Mutations in a minibinder against a winged helix-turn-helix regulator

The target was a bacterial winged helix-turn-helix transcriptional regulator.

Target sequence: MEQVCERIHARQLLNLLYRKPIVTASEVVEALDVSTPTANALIKDLLRLGILIELTGLQRGRLYSFDRYLRLFVS

Starting binder: MLKKEVAELKNEIDSLEKRPPTLEEIKEATRKLFSYRERARRLAKKDPEYRELYFEVLDAMNKLNGVLVEHLERNQ

The predicted pose of the binder on its target:
């Protein structure tokens, strides 16, 4: 059941990203109704896969972008 | 120069927030933002002064992302 929940959350995150290609971790928490650690783990997985990139650094909140989709969107 | 281009694009995005934009207007703004983001990223690597410009481009991308979301909701 844990693997099924992880696959459900990953699909939910991808569905969110097609509607809202740039997100914060708190937006993932709210949209998917998951804990902060779960949202961060999902984001880290997509960062590792190259699906998301982190747009921010220092003083700003972190933004995560589905750049591959945005590039297709503008093509 | 890039600072002026970014400022002008931010004003354009503000305008897009105030009236229903066409999808093509959103696409063109997104294309500009990809170009400006790469140019600003390269400048910021060489000169820390350009870090704020890079953040301004990222903020503009997030604003435009909001315009896109509203457009999709309005047009289903």
């Amino acid at each position: 059941m844990e693997q099924v929940c992880e696959r459900i959350h990953a699909r939910q995150l991808l569905n969110l990203l097609y509607r809202k290609p740039i997100v914060t971790a708190s937006e993932v928490v709210e949209a998917l109704d998951v804990s902060t650690p779960t949202a961060n783990a999902l984001i880290k997985d997509l960062l590792r896969l190259g699906i998301l990139i982190e747009l921010t650094g220092l003083q700003r909140g972190r933004l995560y972008s589905f750049d591959r989709y945005l590039r297709l969107f503008v093509s | 120069m890039l600072k002026k281009e970014v400022a002008e694009l931010k004003n354009e995005i503000d305008s897009l927030e105030k009236r229903p934009p066409t999808l093509e207007e959103i696409k063109e703004a997104t294309r500009k933002l990809f170009s400006y983001r790469e140019r600003a990223r390269r400048l910021a690597k060489k000169d820390p002064e350009y870090r704020e410009l890079y953040f301004e481009v990222l903020d503009a991308m997030n604003k435009l992302n909001g315009v896109l979301v509203e457009h999709l909701e309005r047009n289903q």

All structures and binding effects described here were computed, and none is an experimental finding.

Step 1. Leu68→Gly, in binder helix 3, removed a side chain that rested on target Pro21 and Phe73. The modelled interface improved greatly, and this became the running best. Gly68 only grazed Phe73, but binder Thr30 now reached that ring, while binder Arg41 and Tyr54 engaged target Thr56. Although some other contacts were lost, removing bulk probably let the helices seat better.

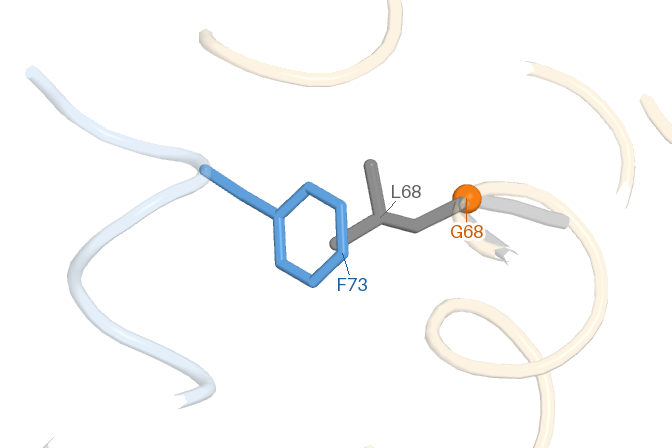
Leu68→Gly beside target Phe73, with the old binder overlaid on the new pose, the old side chain gray, the new residue orange and the target blue. Dashes in these pictures mark polar contacts in a single prediction; the text goes by what most predictions agree on, which may be fewer bonds.

Step 2. Phe34→Tyr added a hydroxyl to a helix 2 ring lying against target Asp67, Leu70, Arg71 and Val74. The modelled interface deteriorated sharply. Tyrosine kept those neighbours and hydrogen-bonded to the backbone of Asp67 and Arg71, but accommodating a polar group there may have cost more than the bonds returned.

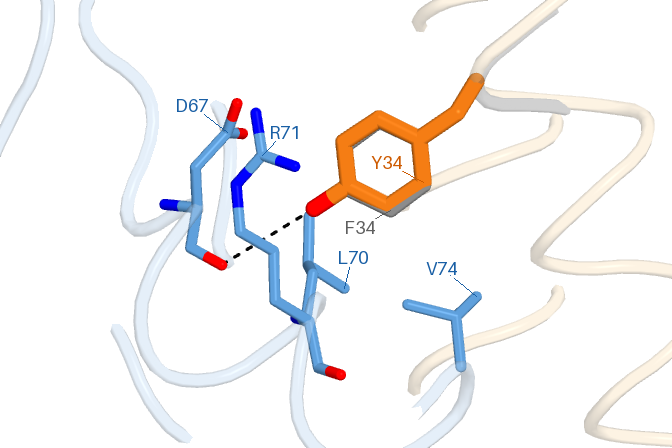
Phe34→Tyr among target Asp67, Leu70, Arg71 and Val74.

Step 3. Arg37→Met replaced a helix 2 residue that touched target Leu55 and formed a salt bridge with Asp67, close to the like-charged Arg71. A large deterioration of the modelled interface followed. Methionine found no stable partner, and binder Arg41 and Tyr54 released target Thr56. The bridge apparently outweighed any repulsion from Arg71.

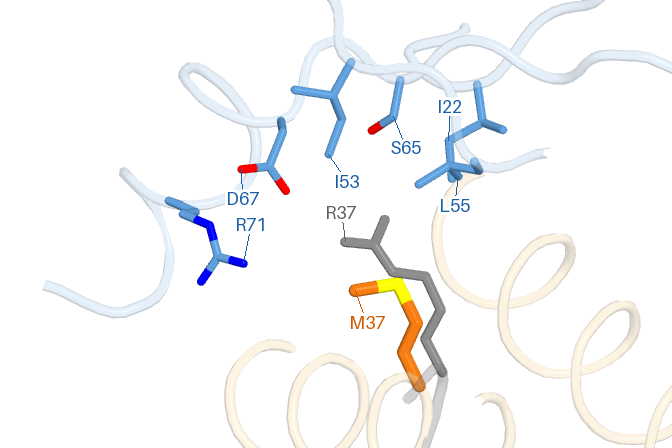
Arg37→Met near target Leu55, Asp67 and Arg71.

Step 4. Leu58→Ile moved the branch point of a binder side chain in helix 3 that touched target Ile22. The modelled interface improved, and the mutation joined the running best. Isoleucine reached target Leu63 as well as Ile22, and binder Phe55 gained contact with target Leu58, suggesting a closer fit to this hydrophobic patch.

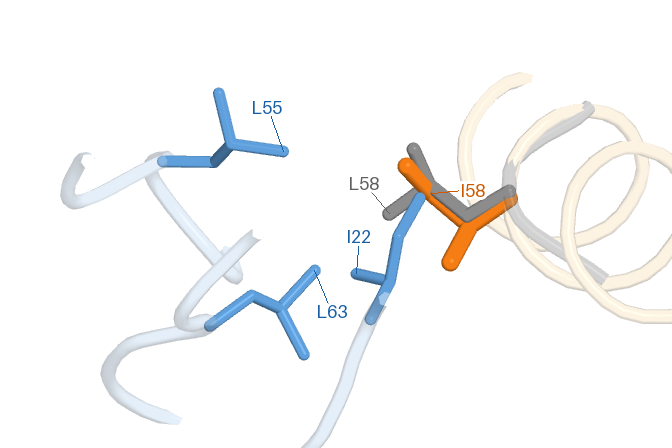
Binder Leu58→Ile with target Ile22, Leu55 and Leu63.

Step 5. Ile26→Gln put an amide where helix 2 leaned on target Phe73. The modelled interface deteriorated markedly. Glutamine still met the ring, but the binder shifted and its Thr30 lost target Val74. A polar side chain was probably a poor cover for this aromatic surface.

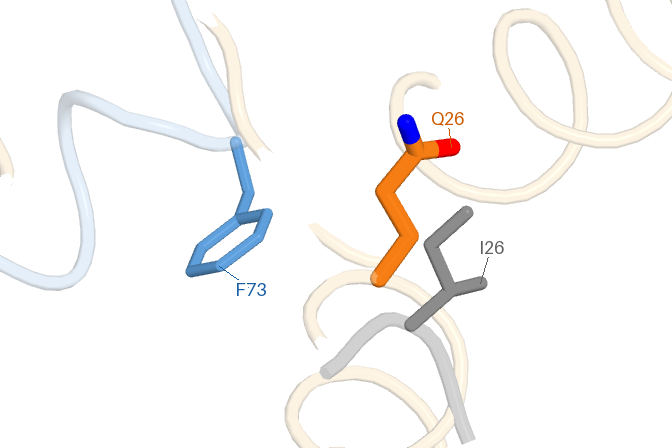
Ile26→Gln beside target Phe73, with the old binder overlaid on the new pose.

Step 6. Arg37→Glu reversed the charge of the binder residue that touched target Leu55 and paired with Asp67. The modelled interface deteriorated severely. The binder could not be placed reliably, so there were no new contacts to interpret; repulsion from Asp67 was a plausible cause.

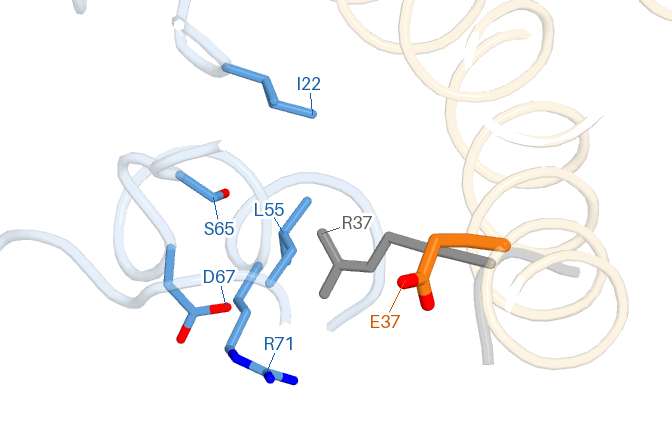
Arg37→Glu with target Leu55, Asp67 and Arg71.

Step 7. Phe55→Tyr added a hydroxyl to the helix 3 ring against target Gly57, Leu58 and Arg60. The modelled interface held level, and the running best kept phenylalanine. Tyrosine hydrogen-bonded to the target backbone from Leu58 to Arg60, while binder Arg51 lost its bond to target Gln59 and salt bridges rearranged. Gains and losses seemed to cancel.

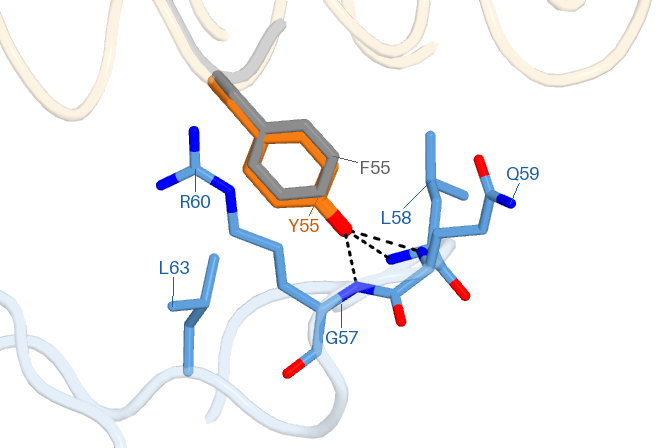
Phe55→Tyr with target Gly57, Leu58, Gln59, Arg60 and Leu63.

Step 8. Phe34→Ser put a small polar group in place of the binder ring contacting target Asp67, Leu70, Arg71 and Val74. The modelled interface deteriorated greatly. No dependable placement emerged, presumably because serine could not fill the space or cover the nonpolar surface as the ring had.

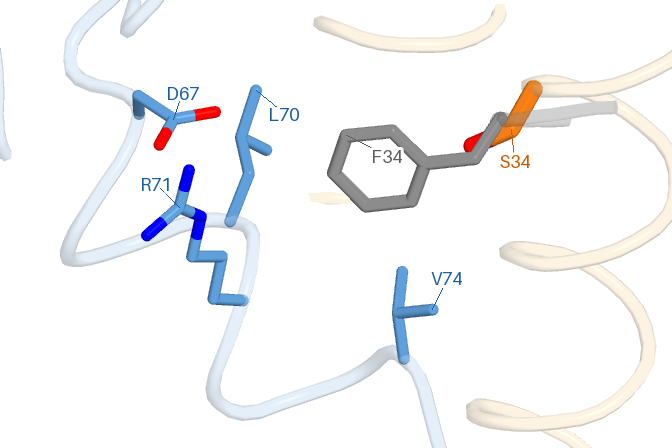
Phe34→Ser with target Asp67, Leu70, Arg71 and Val74.

Step 9. Phe55→Trp enlarged the binder ring beside target Gly57, Leu58 and Arg60. This made little difference to the modelled interface and was not retained. Tryptophan bonded to the Gly57 backbone and traded target Leu58 for Leu63. The site appeared to accept different aromatic rings without rewarding extra hydrogen bonds.

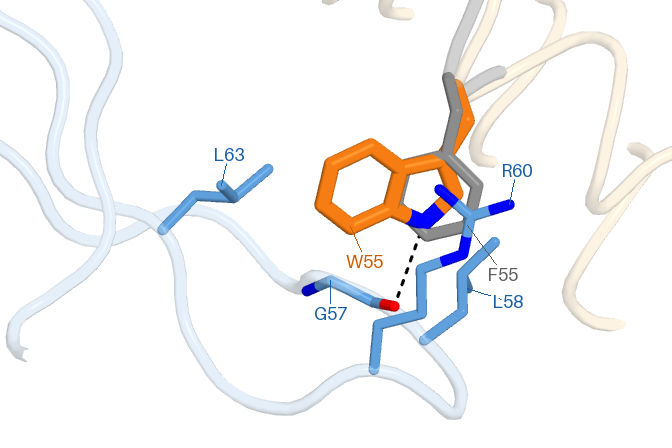
Phe55→Trp near target Gly57, Leu58, Arg60 and Leu63.

Step 10. Lys27→Glu reversed a charge on helix 2 where it touched target Ser75. The modelled interface neither improved nor deteriorated appreciably, so lysine stayed. Glutamate hydrogen-bonded to Ser75, a neutral partner that probably had little preference between the charges.

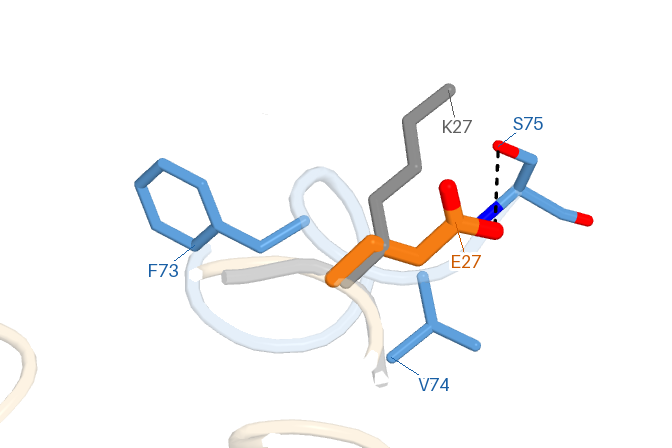
Lys27→Glu beside target Phe73, Val74 and Ser75.

Step 11. Phe34→Leu substituted an aliphatic side chain for the binder ring set against target Asp67, Leu70, Arg71 and Val74. The modelled interface deteriorated steeply. Leucine reached only Arg71 and Val74. Together with tyrosine and serine, it suggested that this site needed both the reach of a ring and a nonpolar tip.

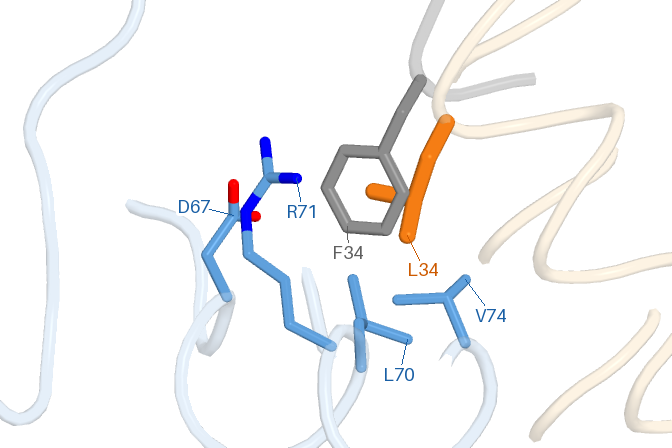
Phe34→Leu among target Asp67, Leu70, Arg71 and Val74.

Step 12. Asn62→Phe replaced a helix 3 amide that touched target Lys20 and Ile22 and hydrogen-bonded to the Ile22 backbone. The result was a large deterioration of the modelled interface. The ring met target Ile22, Glu27 and Leu63, but the binder moved, separating its Arg37 from target Leu55. Added bulk and the missing backbone bond may both have contributed.

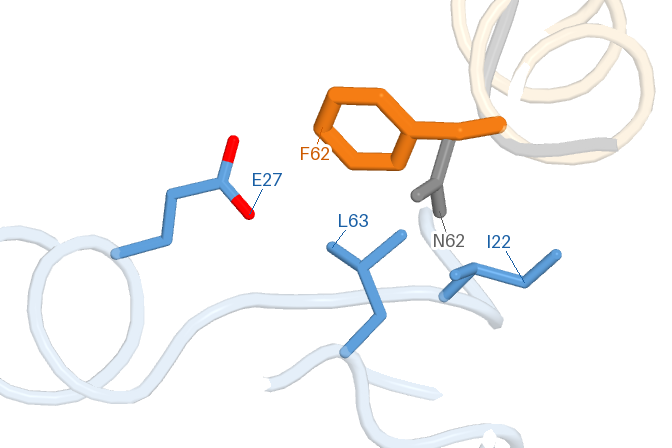
Asn62→Phe near target Ile22, Glu27 and Leu63, with the old binder overlaid on the new pose.

Step 13. Arg51→His shortened a helix 3 residue that lay against target Leu58 and Gln59 and hydrogen-bonded to the latter. The modelled interface fared much as before, and arginine remained. Histidine kept both neighbours without the bond, and binder Glu52 lost its bridge to target Arg60, so those polar links probably contributed little.

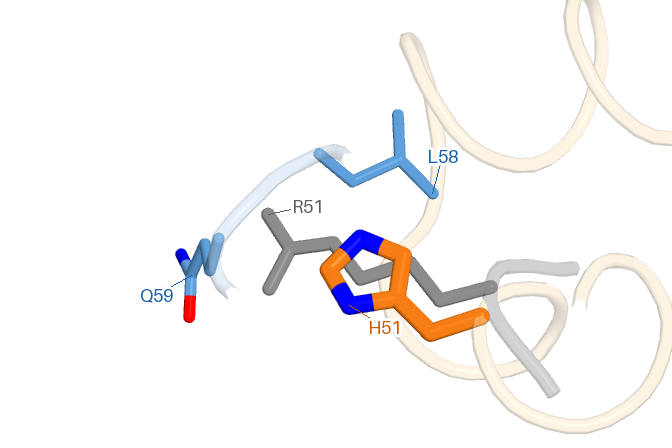
Arg51→His beside target Leu58 and Gln59.

Step 14. Gly66→Gln added a side chain at a helix 3 position with no persistent target contact. The modelled interface improved, giving a new running best. Gln66 had no consistent partner either, though binder Glu73 gained a salt bridge with target Arg19. Direct contacts at position 66 did not explain the result; replacing flexible glycine may have steadied the helix.

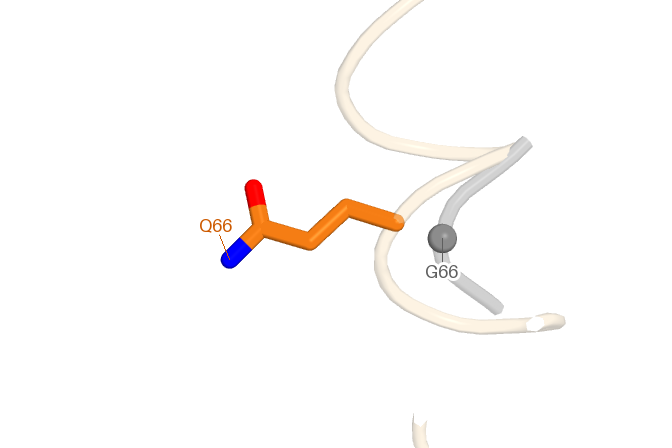
Gly66→Gln, with no target residue near enough to draw.

Step 15. Tyr54→Leu replaced a helix 3 ring that rested on target Thr56 and Leu58 and hydrogen-bonded to the Thr56 backbone. The modelled interface deteriorated, and tyrosine stayed. Leucine scarcely reached Thr56, which binder Arg41 also released. Tyrosine's length and hydroxyl likely helped hold this target strand.

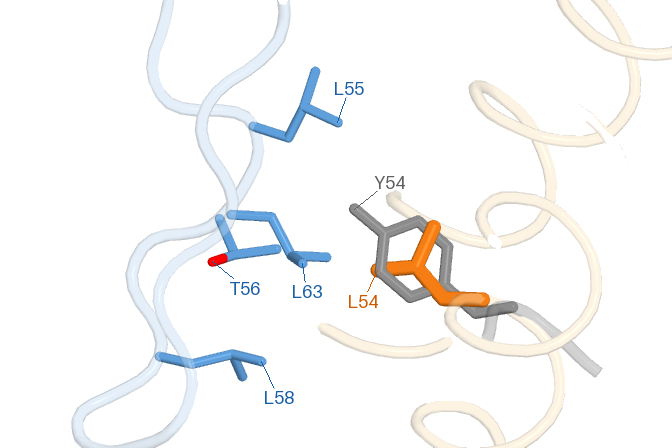
Tyr54→Leu with target Leu55, Thr56, Leu58 and Leu63.

Step 16. Thr30→Asn changed a helix 2 residue touching target Phe73 and Val74. The modelled interface was about as good as before, and the running best kept threonine. Asparagine bonded to the Phe73 backbone but lost Val74, while binder Ile26 slipped off Phe73. The new bond perhaps just offset the lost packing.

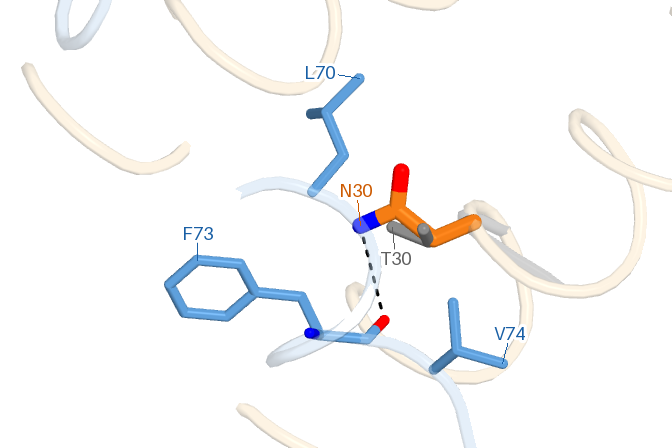
Thr30→Asn near target Leu70, Phe73 and Val74.

The best design overall came from step 14 and carried Leu68→Gly, Leu58→Ile and Gly66→Gln. Its interface was confidently modelled and greatly improved over the start.

Final binder: MLKKEVAELKNEIDSLEKRPPTLEEIKEATRKLFSYRERARRLAKKDPEYRELYFEVIDAMNKLNQVGVEHLERNQ

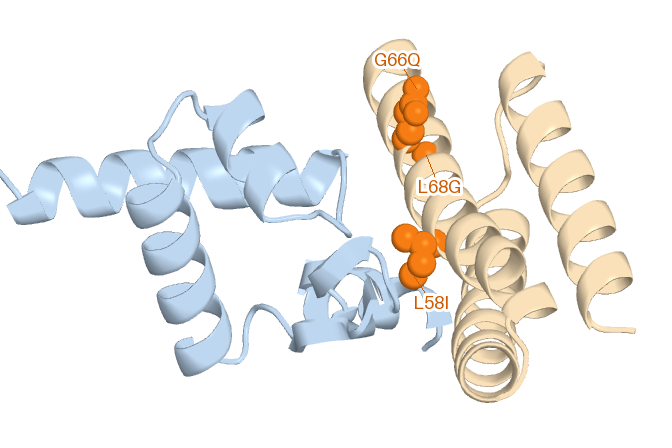
The final complex, with the target pale blue, the binder pale orange and the side chains that differ from the start as orange spheres.

On binder helix 2, the predictions favored phenylalanine at 34 against target Leu70 and Val74, arginine at 37 opposite target Asp67, and hydrophobic isoleucine at 26 on target Phe73. On helix 3, they favored tyrosine at 54 and asparagine at 62, both bonding to target backbone, with isoleucine at 58 against target Ile22 and Leu63. Glycine was preferred to leucine at 68, and glutamine to glycine at 66. Binder position 55 accepted each aromatic ring tried, while 27, 30 and 51 tolerated their single substitutions without benefit.

For predicted binding, the changes to avoid were shrinking or hydroxylating the ring at 34, removing or reversing the charge at 37, making 26 polar, shortening 54 and placing a bulky ring at 62. New hydrogen bonds from a mutated side chain were not enough to improve the modelled interface; the gains appeared to come from better fit and, possibly, a steadier helix.